User: The target is plant Peroxin-7: MTIQAHAYEVLTADWCKYNDCLVATGSVDKSIKVWDLRRPDKEVLVLYGHGYAVRKVVFSPHAETILASCSYDMTVRLWDIAAPEDSQLRVWDHHTEFAVGLDFSSLSEGMLASTGWDEMTYFWNQRENAR
The starting antibody Fv is: VH: EVKLLESGGGLVQPGGSQKLSCAASGFSVEDSRISWVRQAPGKGLEWIGEIKPESNSTNYTPSLKDKFIISRDNAKNTLYLQMSKVRSEDTALYYCARLTYGGLEYWGQGTTLTVSS VL: DIVMTQAAFSNPVTLGTSASISCRSSKSLLYNNGNDYLYWYLQKPGQSPQLLIYQASNRLSGVPDRFSSSGSGTDFTLRISRVEAEDVGVYYCAQRVTTTVTFGGGTKLEIK

The two are predicted to dock like this:
């Protein structure tokens, strides 16, 4: 199976931790798309908001509809894929250069880690501001 | 296993106030988009509103906006529906339901509010 | 606001035959990604509603393949092939293309 997910470079993909038919992709086109592999002809959802290439997407291991992303726009964003028009939940701008690494903790609910070209690694709970 | 259990219904006087509860298990209310939906006797489903993940931010059906307050207690993993100045038209079965991919996939059994006339 | 319109009753059907339930919205449910954000629910007698179809054409896991949905934009149809006694209930369409959910009035499926 192949999907032409974006018209531009596709930099990242991740599976939903609760539904193995759902995959998110992120691209230099600044968008995030969510795909249902049973019906791969069209994306289920497109998430807009990043101002530059989306470097990493990751689904939450603790919340079925929660997705995080980081971007060359130096932000980390939190998304709720349950609502197509009202999906962006949080924006963090603690990085001063490209935000390139991102993951959720598997064991600490809501904990995020991000890395960037500013040589910083941040750890924070998704319900807080990063320090 | 995802479960939702509504409570707090019963008989109330017109003009009174009531607070309904929705106890959740198998998922976190803080990380979920959860709605209240009501159904008057013999009538259809009416969406009241929702609370969003992360924040206390809410969306409501516009005509119901000033009548209901949706809130949650994350420590108790419980969603609330506060209503004031109840009228006979508020007699209904009240459901909470969790939203996934735009659809209300998980529903509780409902709790009945009866406003005496 | 988006208004969802359904007839209150379907034409009565014989068990084992097909039924169709129509839903019309006052505004297009087609989002800019090419998907229609239309949902179908069944409420069986004495039970909570259950989601059958999400985003116009996708059956939820565990929903029999005799349920299908078609349509785009403003006009949608739920079809039930080989109707069984357990399919009796009220069928609601709903939209979630906006920040709110709007249900149709519901269509009761009747068996001859």
């Amino acid at each position: 199976m192949t999907i032409q997910a974006h018209a531009y470079e596709v930099l990242t993909a991740d599976w939903c931790k609760y539904n193995d038919c759902l995959v998110a992709t992120g691209s230099v086109d600044k968008s995030i798309k969510v795909w249902d592999l049973r019906r791969p002809d069209k994306e289920v959802l497109v998430l807009y908001g990043h101002g530059y290439a989306v470097r990493k997407v990751v689904f939450s291991p603790h919340a079925e509809t929660i997705l995080a992303s980081c971007s060359y726009d130096m932000t980390v964003r939190l998304w709720d894929i349950a609502a197509p028009e009202d999906s962006q939940l949080r924006v963090w701008d603690h990085h001063t250069e490209f935000a390139v690494g991102l993951d959720f903790s598997s064991l600490s609910e809501g904990m995020l880690a991000s890395t960037g070209w500013d040589e910083m690694t941040y750890f924070w709970n998704q319900r807080e501001n990063a320090r | 296993e995802v479960k939702l259990l509504e409570s707090g219904g019963g008989l109330v006087q017109p003009g009174g106030s009531q607070k309904l509860s929705c106890a959740a298990s198998g998922f976190s209310v803080e990380d979920s988009r959860i709605s209240w939906v009501r159904q008057a006797p013999g009538k259809g489903l009416e969406w009241i509103g929702e609370i969003k993940p992360e924040s206390n931010s809410t969306n409501y059906t516009p005509s119901l906006k000033d009548k209901f307050i949706i809130s949650r207690d994350n420590a108790k993993n419980t969603l609330y529906l506060q209503m004031s100045k109840v009228r006979s038209e508020d007699t209904a079965l009240y459901y909470c339901a969790r939203l996934t991919y735009g659809g209300l996939e998980y529903w509780g059994q409902g709790t009945t509010l009866t406003v005496s006339s | 606001d988006i208004v969802m319109t359904q007839a209150a009753f379907s034409n009565p059907v014989t068990l084992g035959t097909s039924a169709s339930i129509s839903c019309r919205s006052s505004k297009s449910l087609l989002y800019n990604n090419g998907n229609d954000y239309l949902y179908w629910y069944l409420q069986k007698p004495g039970q909570s509603p259950q989601l059958l179809i999400y985003q116009a054409s996708n059956r939820l896991s565990g929903v029999p393949d005799r349920f299908s949905s078609s349509g785009s934009g403003t006009d949608f149809t739920l079809r039930i092939s080989r109707v069984e006694a357990e399919d009796v209930g009220v069928y609601y369409c709903a939209q979630r293309v906006t920040t709110t959910v709007t249900f149709g009035g519901g269509t009761k499926l009747e068996i001859k």
Where does it sit?

Advisor: It covers strands bearing Leu22, Val44, Ile66 and Leu78, and loops including the acidic stretch from Asp80 to Asp86. Numbering is sequential along each chain; binder residues are marked heavy or light, and all others are the target's. Every structure and outcome here comes from prediction, not from an assay.

User: Heavy Arg33 forms salt bridges with Asp80 and Asp86, and light Asn58 hydrogen-bonds to Arg39. How would you describe the impact of heavy p.Arg33Val + light p.Asn58Tyr?

Advisor: Negative, most likely. No reliable pose emerges, perhaps because valine cannot pair with the aspartates. The starting design remains the incumbent, the best so far.

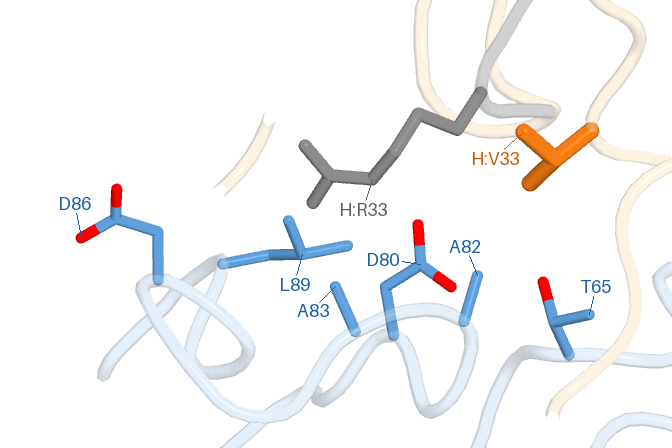
Heavy p.Arg33Val near Asp80 and Asp86, with the old side chain gray, the new one orange and target residues blue. Only one of the repeated predictions is pictured each time, with dashes for its possible hydrogen bonds; a bond that most other predictions lack is treated as absent in the text.

User: Heavy Leu99 rests against Ala82. Evaluate heavy p.Leu99Thr + light p.Asn58Ser, which also changes Arg39's partner.

Advisor: It probably matches the incumbent, which stays. The smaller side chains keep both contacts, so the extra bulk seems dispensable.

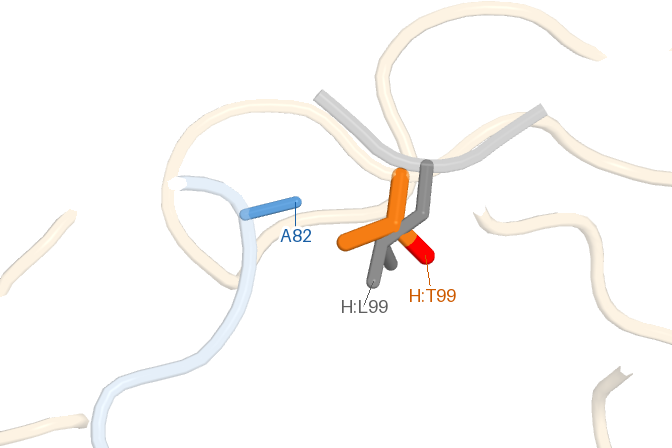
Heavy p.Leu99Thr beside Ala82.

User: Heavy Asn56 has no steady contact, while light Tyr31 lies against Pro84 and bonds to its backbone. Does heavy p.Asn56Asp + light p.Tyr31His reduce affinity?

Advisor: No, predicted affinity rises, making this mutant the incumbent. Light His31 touches and hydrogen-bonds to Glu85, plausibly a good match for an acidic loop. Heavy Asp56 still lacks a partner, though its contribution cannot be separated.

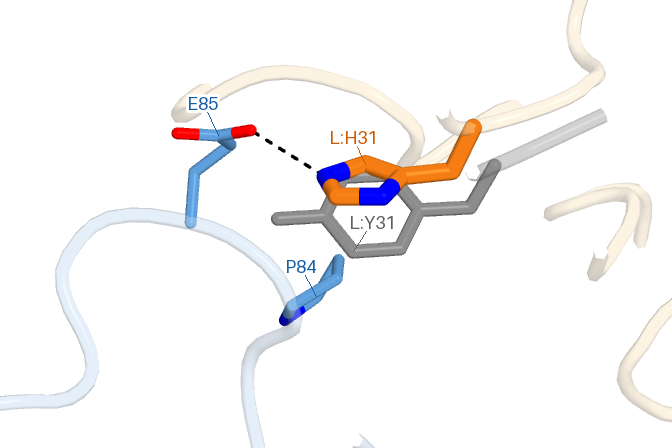
Light p.Tyr31His with Pro84 and Glu85.

User: Heavy Arg33 bridges the aspartates, and light Gly34 grazes Lys42. What is the impact of heavy p.Arg33His + light p.Gly34Pro?

Advisor: Strongly negative, most likely. Light Pro34 adds packing on Glu43, Val44 and Val46, but heavy His33 only hydrogen-bonds to Asp80 and misses Asp86. Short and mostly neutral, histidine probably cannot replace the salt bridges.

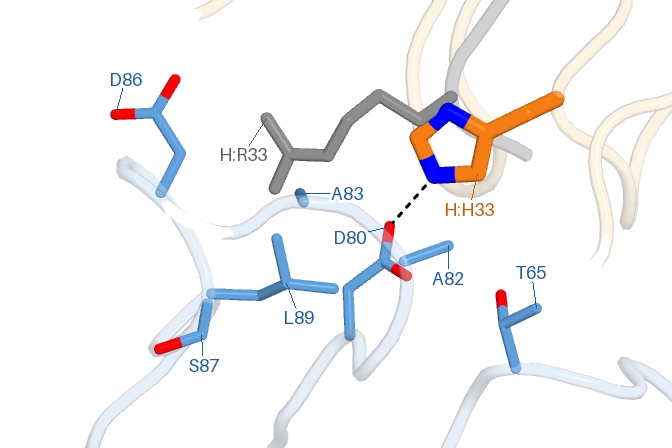
Heavy p.Arg33His near Asp80, Ala83 and Asp86.

User: Heavy Pro53 nestles against Ile66, Asp80 and Leu89, and light Tyr37 against Pro84. Evaluate heavy p.Pro53Lys + light p.Tyr37Arg.

Advisor: It probably falls far below the incumbent, and its pose is uncertain. Long, charged side chains may suit these largely nonpolar contacts poorly.

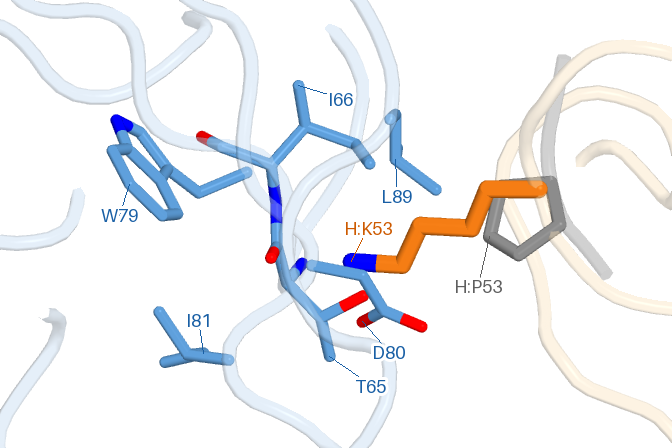
Heavy p.Pro53Lys laid onto the earlier design's pose, near Ile66, Asp80 and Leu89.

User: Light Asn35 bonds to the Glu43 backbone. Does heavy p.Arg33His + light p.Asn35Asp, again changing the aspartates' partner, reduce affinity?

Advisor: Yes, predicted affinity drops sharply, with no dependable pose. Besides losing arginine's charge, the mutant may put an acid too near Glu43.

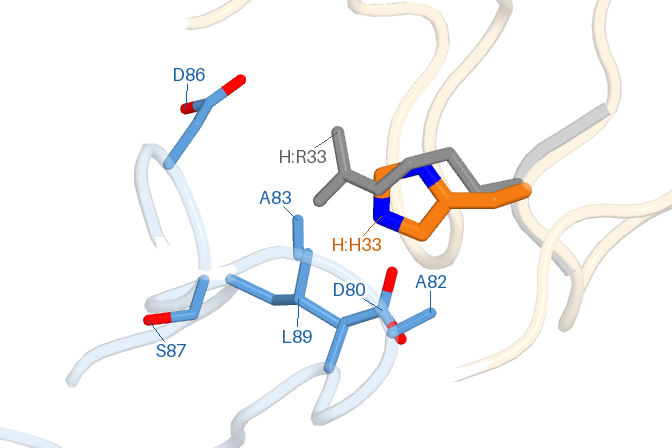
Heavy p.Arg33His laid onto the earlier design's pose, near Asp80 and Asp86.

User: Heavy Tyr101 touches Leu22 and Ile81 and hydrogen-bonds to Asp36 and Arg38; light Asn33 touches Val46. How would you describe heavy p.Tyr101Phe + light p.Asn33Asp?

Advisor: Positive, most likely, and it becomes the incumbent. Heavy Phe101 gives up the hydrogen bonds but extends its nonpolar packing to Val44 and Leu45. Light Asp33 gains a hydrogen bond to the Val46 backbone. Either could explain the gain.

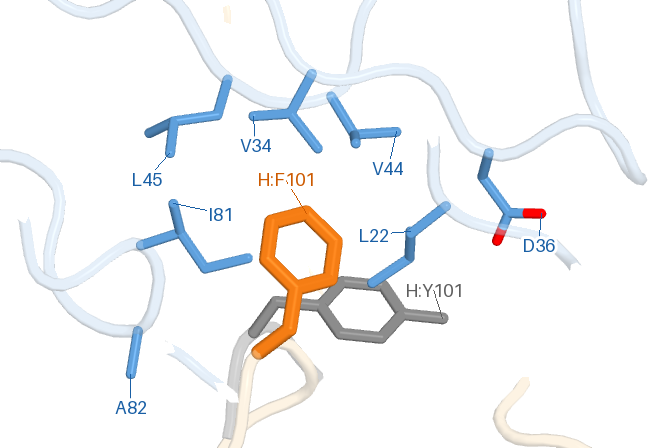
Heavy p.Tyr101Phe among Leu22, Val44, Leu45 and Ile81.

User: Heavy Glu54 contacts Leu78 and bonds to Gln126, and heavy Phe101 occupies that nonpolar patch. Evaluate heavy p.Glu54Gly + heavy p.Phe101Tyr.

Advisor: It probably ties with the incumbent, which stays. Heavy Tyr101 regains Asp36 and Arg38 but loses Leu45, while heavy Gly54 makes just a backbone bond to Arg90. Unless the effects cancel, either ring serves and the glutamate adds little.

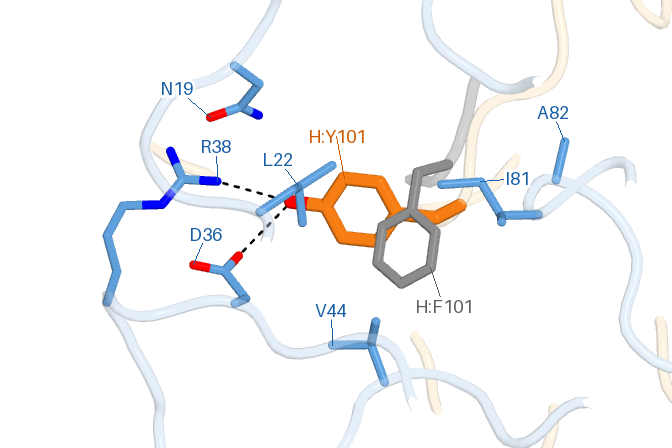
Heavy p.Phe101Tyr near Leu22, Asp36, Arg38 and Ile81.

User: Heavy Leu99 touches Ala82; light Asn35 now bonds to Lys42 and touches Val44. Does heavy p.Leu99Tyr + light p.Asn35Asp reduce affinity?

Advisor: Yes, modelled affinity falls steeply. Light Asp35 forms a salt bridge with Lys42 but sits near Glu43, which may repel it. Heavy Tyr99 still touches Ala82, though its bulk could also be costly.

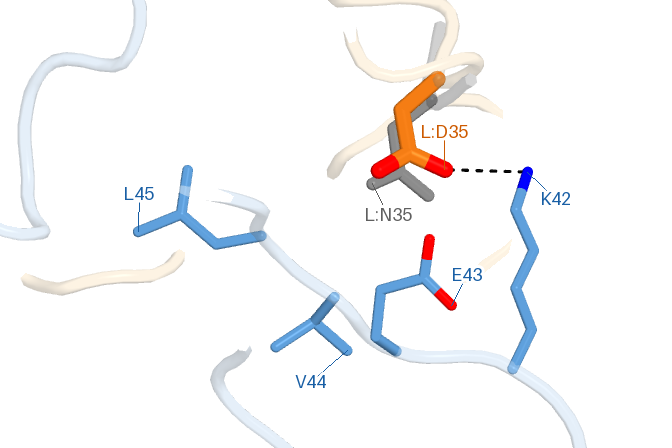
Light p.Asn35Asp beside Lys42, Glu43 and Val44.

User: Heavy Glu30 pairs with Arg127, and heavy Pro53 meets Ile66, Asp80 and Leu89. What is the impact of heavy p.Glu30Thr + heavy p.Pro53Asp?

Advisor: Negative, most likely. Heavy Thr30 scarcely reaches Arg127, and heavy Asp53 trades nonpolar packing for a like charge beside Asp80. Both changes look unfavorable.

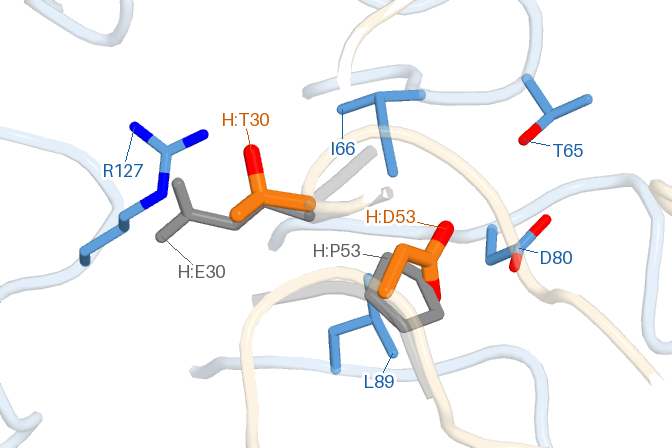
Heavy p.Pro53Asp and heavy p.Glu30Thr with Ile66, Asp80, Leu89 and Arg127.

User: Light His31 contacts Pro84 and Glu85, and light Arg96 brushes Ala83 and Pro84. Evaluate light p.His31Lys + light p.Arg96Met.

Advisor: It probably underperforms the incumbent. Light Lys31 forms a salt bridge with Glu85 but leaves Pro84, and light Met96 stays peripheral. A ring may serve better than a charge here, or the arginine may matter indirectly.

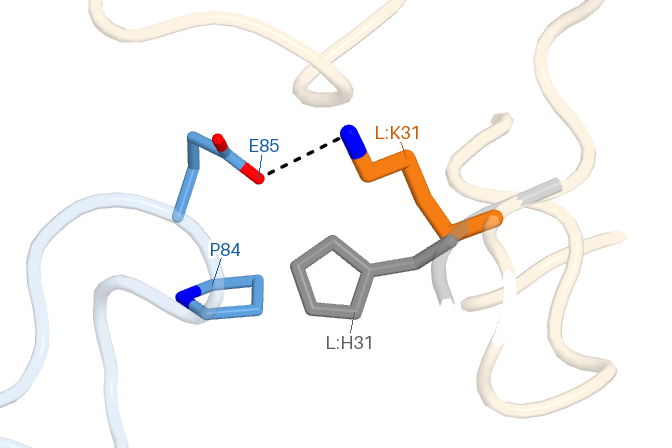
Light p.His31Lys with Pro84 and Glu85.

User: Heavy Phe101 covers Leu22, Val44, Leu45 and Ile81, while light Thr98 skims Glu85. Does heavy p.Phe101Ser + light p.Thr98Ala reduce affinity?

Advisor: Yes, a large loss is predicted. Heavy Ser101 reaches only Ile81, and light Ala98 remains marginal, so the uncovered hydrophobic patch is the likelier cause.

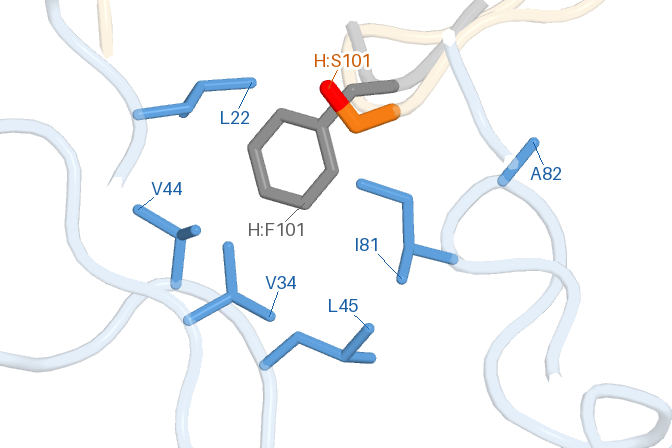
Heavy p.Phe101Ser among Leu22, Val44, Leu45 and Ile81.

User: Heavy Asp31 touches Ala63 and pairs with Arg127 near Glu109; heavy Arg33 holds Asp80 and Asp86. How would you describe heavy p.Asp31Tyr + heavy p.Arg33Gln?

Advisor: Very negative, most likely, with no convincing pose. Neither neutral replacement can form salt bridges, which may be why.

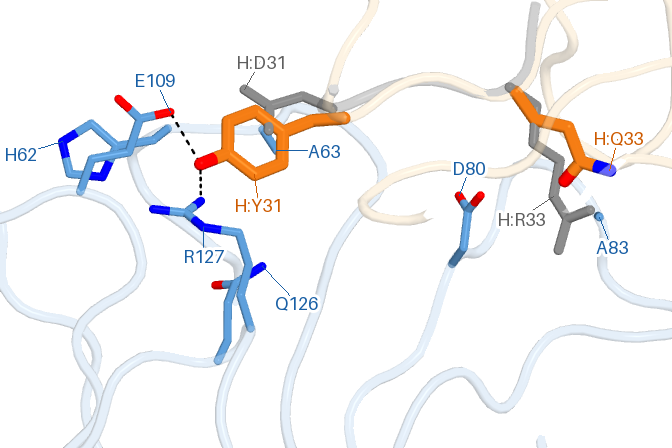
Heavy p.Asp31Tyr and heavy p.Arg33Gln near Ala63, Asp80 and Arg127.

User: Heavy Glu30 pairs with Arg127, and heavy Glu54 meets Leu78 and Gln126. Evaluate heavy p.Glu30Asp + heavy p.Glu54Phe.

Advisor: It probably outperforms the incumbent and takes its place. Heavy Asp30 keeps the salt bridge, while heavy Phe54 spreads over Ala63, Ile66, Leu78, Gln126 and Arg127, its backbone bonding to Arg90. Burying that partly nonpolar surface plausibly helps, though neither mutation is tested alone.

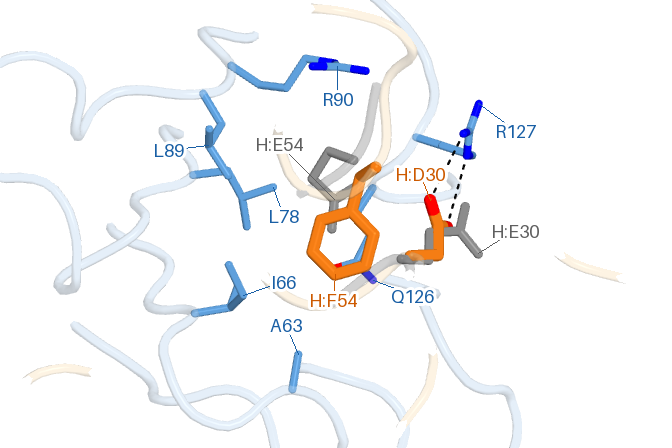
Heavy p.Glu54Phe and heavy p.Glu30Asp with Ala63, Ile66, Leu78, Gln126 and Arg127.

User: Heavy Phe54 lies on that surface, and light Asn32 hardly meets Tyr48. Does heavy p.Phe54Trp + light p.Asn32Arg reduce affinity?

Advisor: No, predicted affinity holds steady, and the incumbent stays. Heavy Trp54 swaps Ala63, Ile66 and Leu78 for Glu109 and Gly110, while light Arg32 engages Tyr48. Gains and losses may balance.

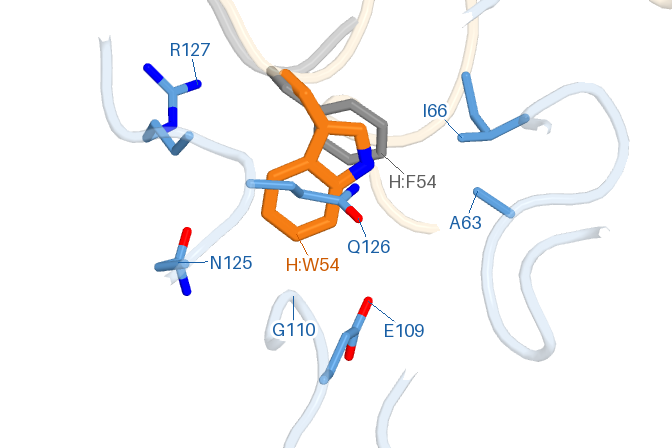
Heavy p.Phe54Trp near Glu109, Gly110, Gln126 and Arg127.

User: Heavy Arg33 spans both aspartates and bonds to the Asp86 backbone; light Arg96 brushes Ala83 and Pro84. What is the impact of heavy p.Arg33Lys + light p.Arg96Val?

Advisor: Strongly negative, most likely. Heavy Lys33 keeps the Asp86 salt bridge but loses Asp80 and the backbone bond, suggesting that arginine's forked tip matters beyond its charge. Light Val96 only grazes Glu85, yet may share the blame.

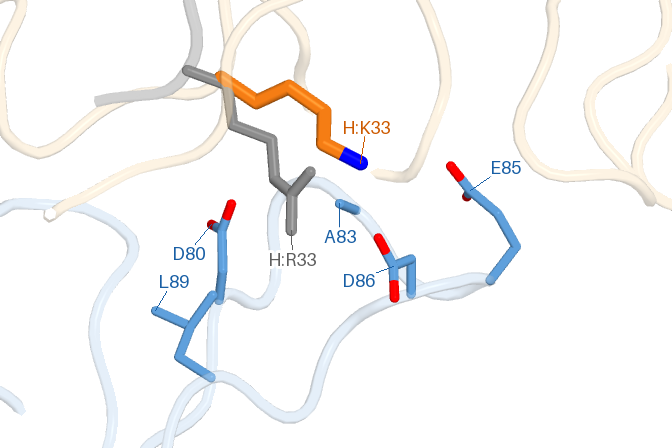
Heavy p.Arg33Lys with Asp80, Ala83 and Asp86.

User: Heavy Pro53 touches Ile66 and Leu89, and light Asp33 touches Val46 and bonds to its backbone. Evaluate heavy p.Pro53Ile + light p.Asp33His.

Advisor: It probably trails the incumbent by a wide margin. Heavy Ile53 keeps the packing and adds Asp80, but light His33 loses the backbone bond, and light Asn58 leaves Arg39. These changes hardly explain so large a drop; proline may also shape its loop.

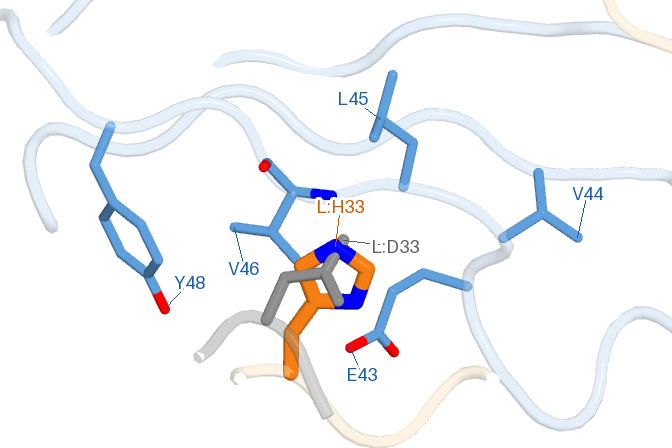
Light p.Asp33His near Val44, Val46 and Tyr48.

User: Which design is best overall?

Advisor: The incumbent with heavy p.Glu30Asp + p.Glu54Phe + p.Asn56Asp + p.Tyr101Phe and light p.Tyr31His + p.Asn33Asp. It is predicted to bind far better than the start, in a confident pose where heavy Asp56 now also pairs with Arg127.

Its sequence is: VH: EVKLLESGGGLVQPGGSQKLSCAASGFSVDDSRISWVRQAPGKGLEWIGEIKPFSDSTNYTPSLKDKFIISRDNAKNTLYLQMSKVRSEDTALYYCARLTFGGLEYWGQGTTLTVSS VL: DIVMTQAAFSNPVTLGTSASISCRSSKSLLHNDGNDYLYWYLQKPGQSPQLLIYQASNRLSGVPDRFSSSGSGTDFTLRISRVEAEDVGVYYCAQRVTTTVTFGGGTKLEIK

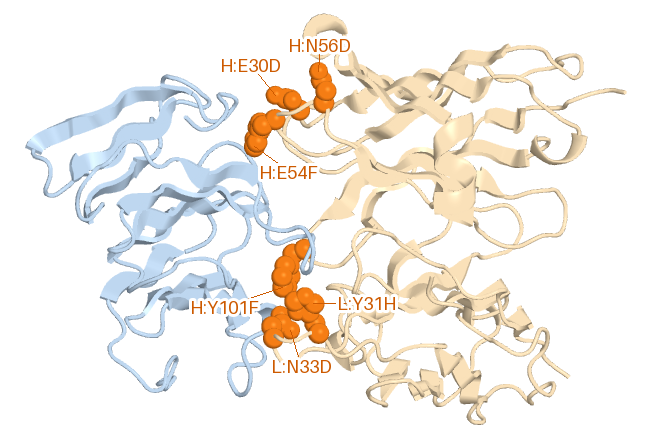
The final complex, with the target pale blue, the binder pale orange and side chains that differ from the start as orange spheres.

User: What does this target want from a binder?

Advisor: The predictions favor arginine at heavy 33 to span Asp80 and Asp86; every mutant replacing it fares worse, even with lysine. They favor aromatic rings at heavy 101, over Leu22, Val44 and Ile81, and at heavy 54, near Leu78 and Gln126. Proline suits heavy 53, and an acid at heavy 30 suits Arg127. The light chain does best with His31 against Pro84 and Glu85, Asp33 on the Val46 backbone, and neutral Asn35.

Since mutations come in pairs, individual effects remain inferences. Still, the predictions argue against shrinking heavy 101, placing acids beside Asp80 or Glu43, and giving up close packing for a new salt bridge.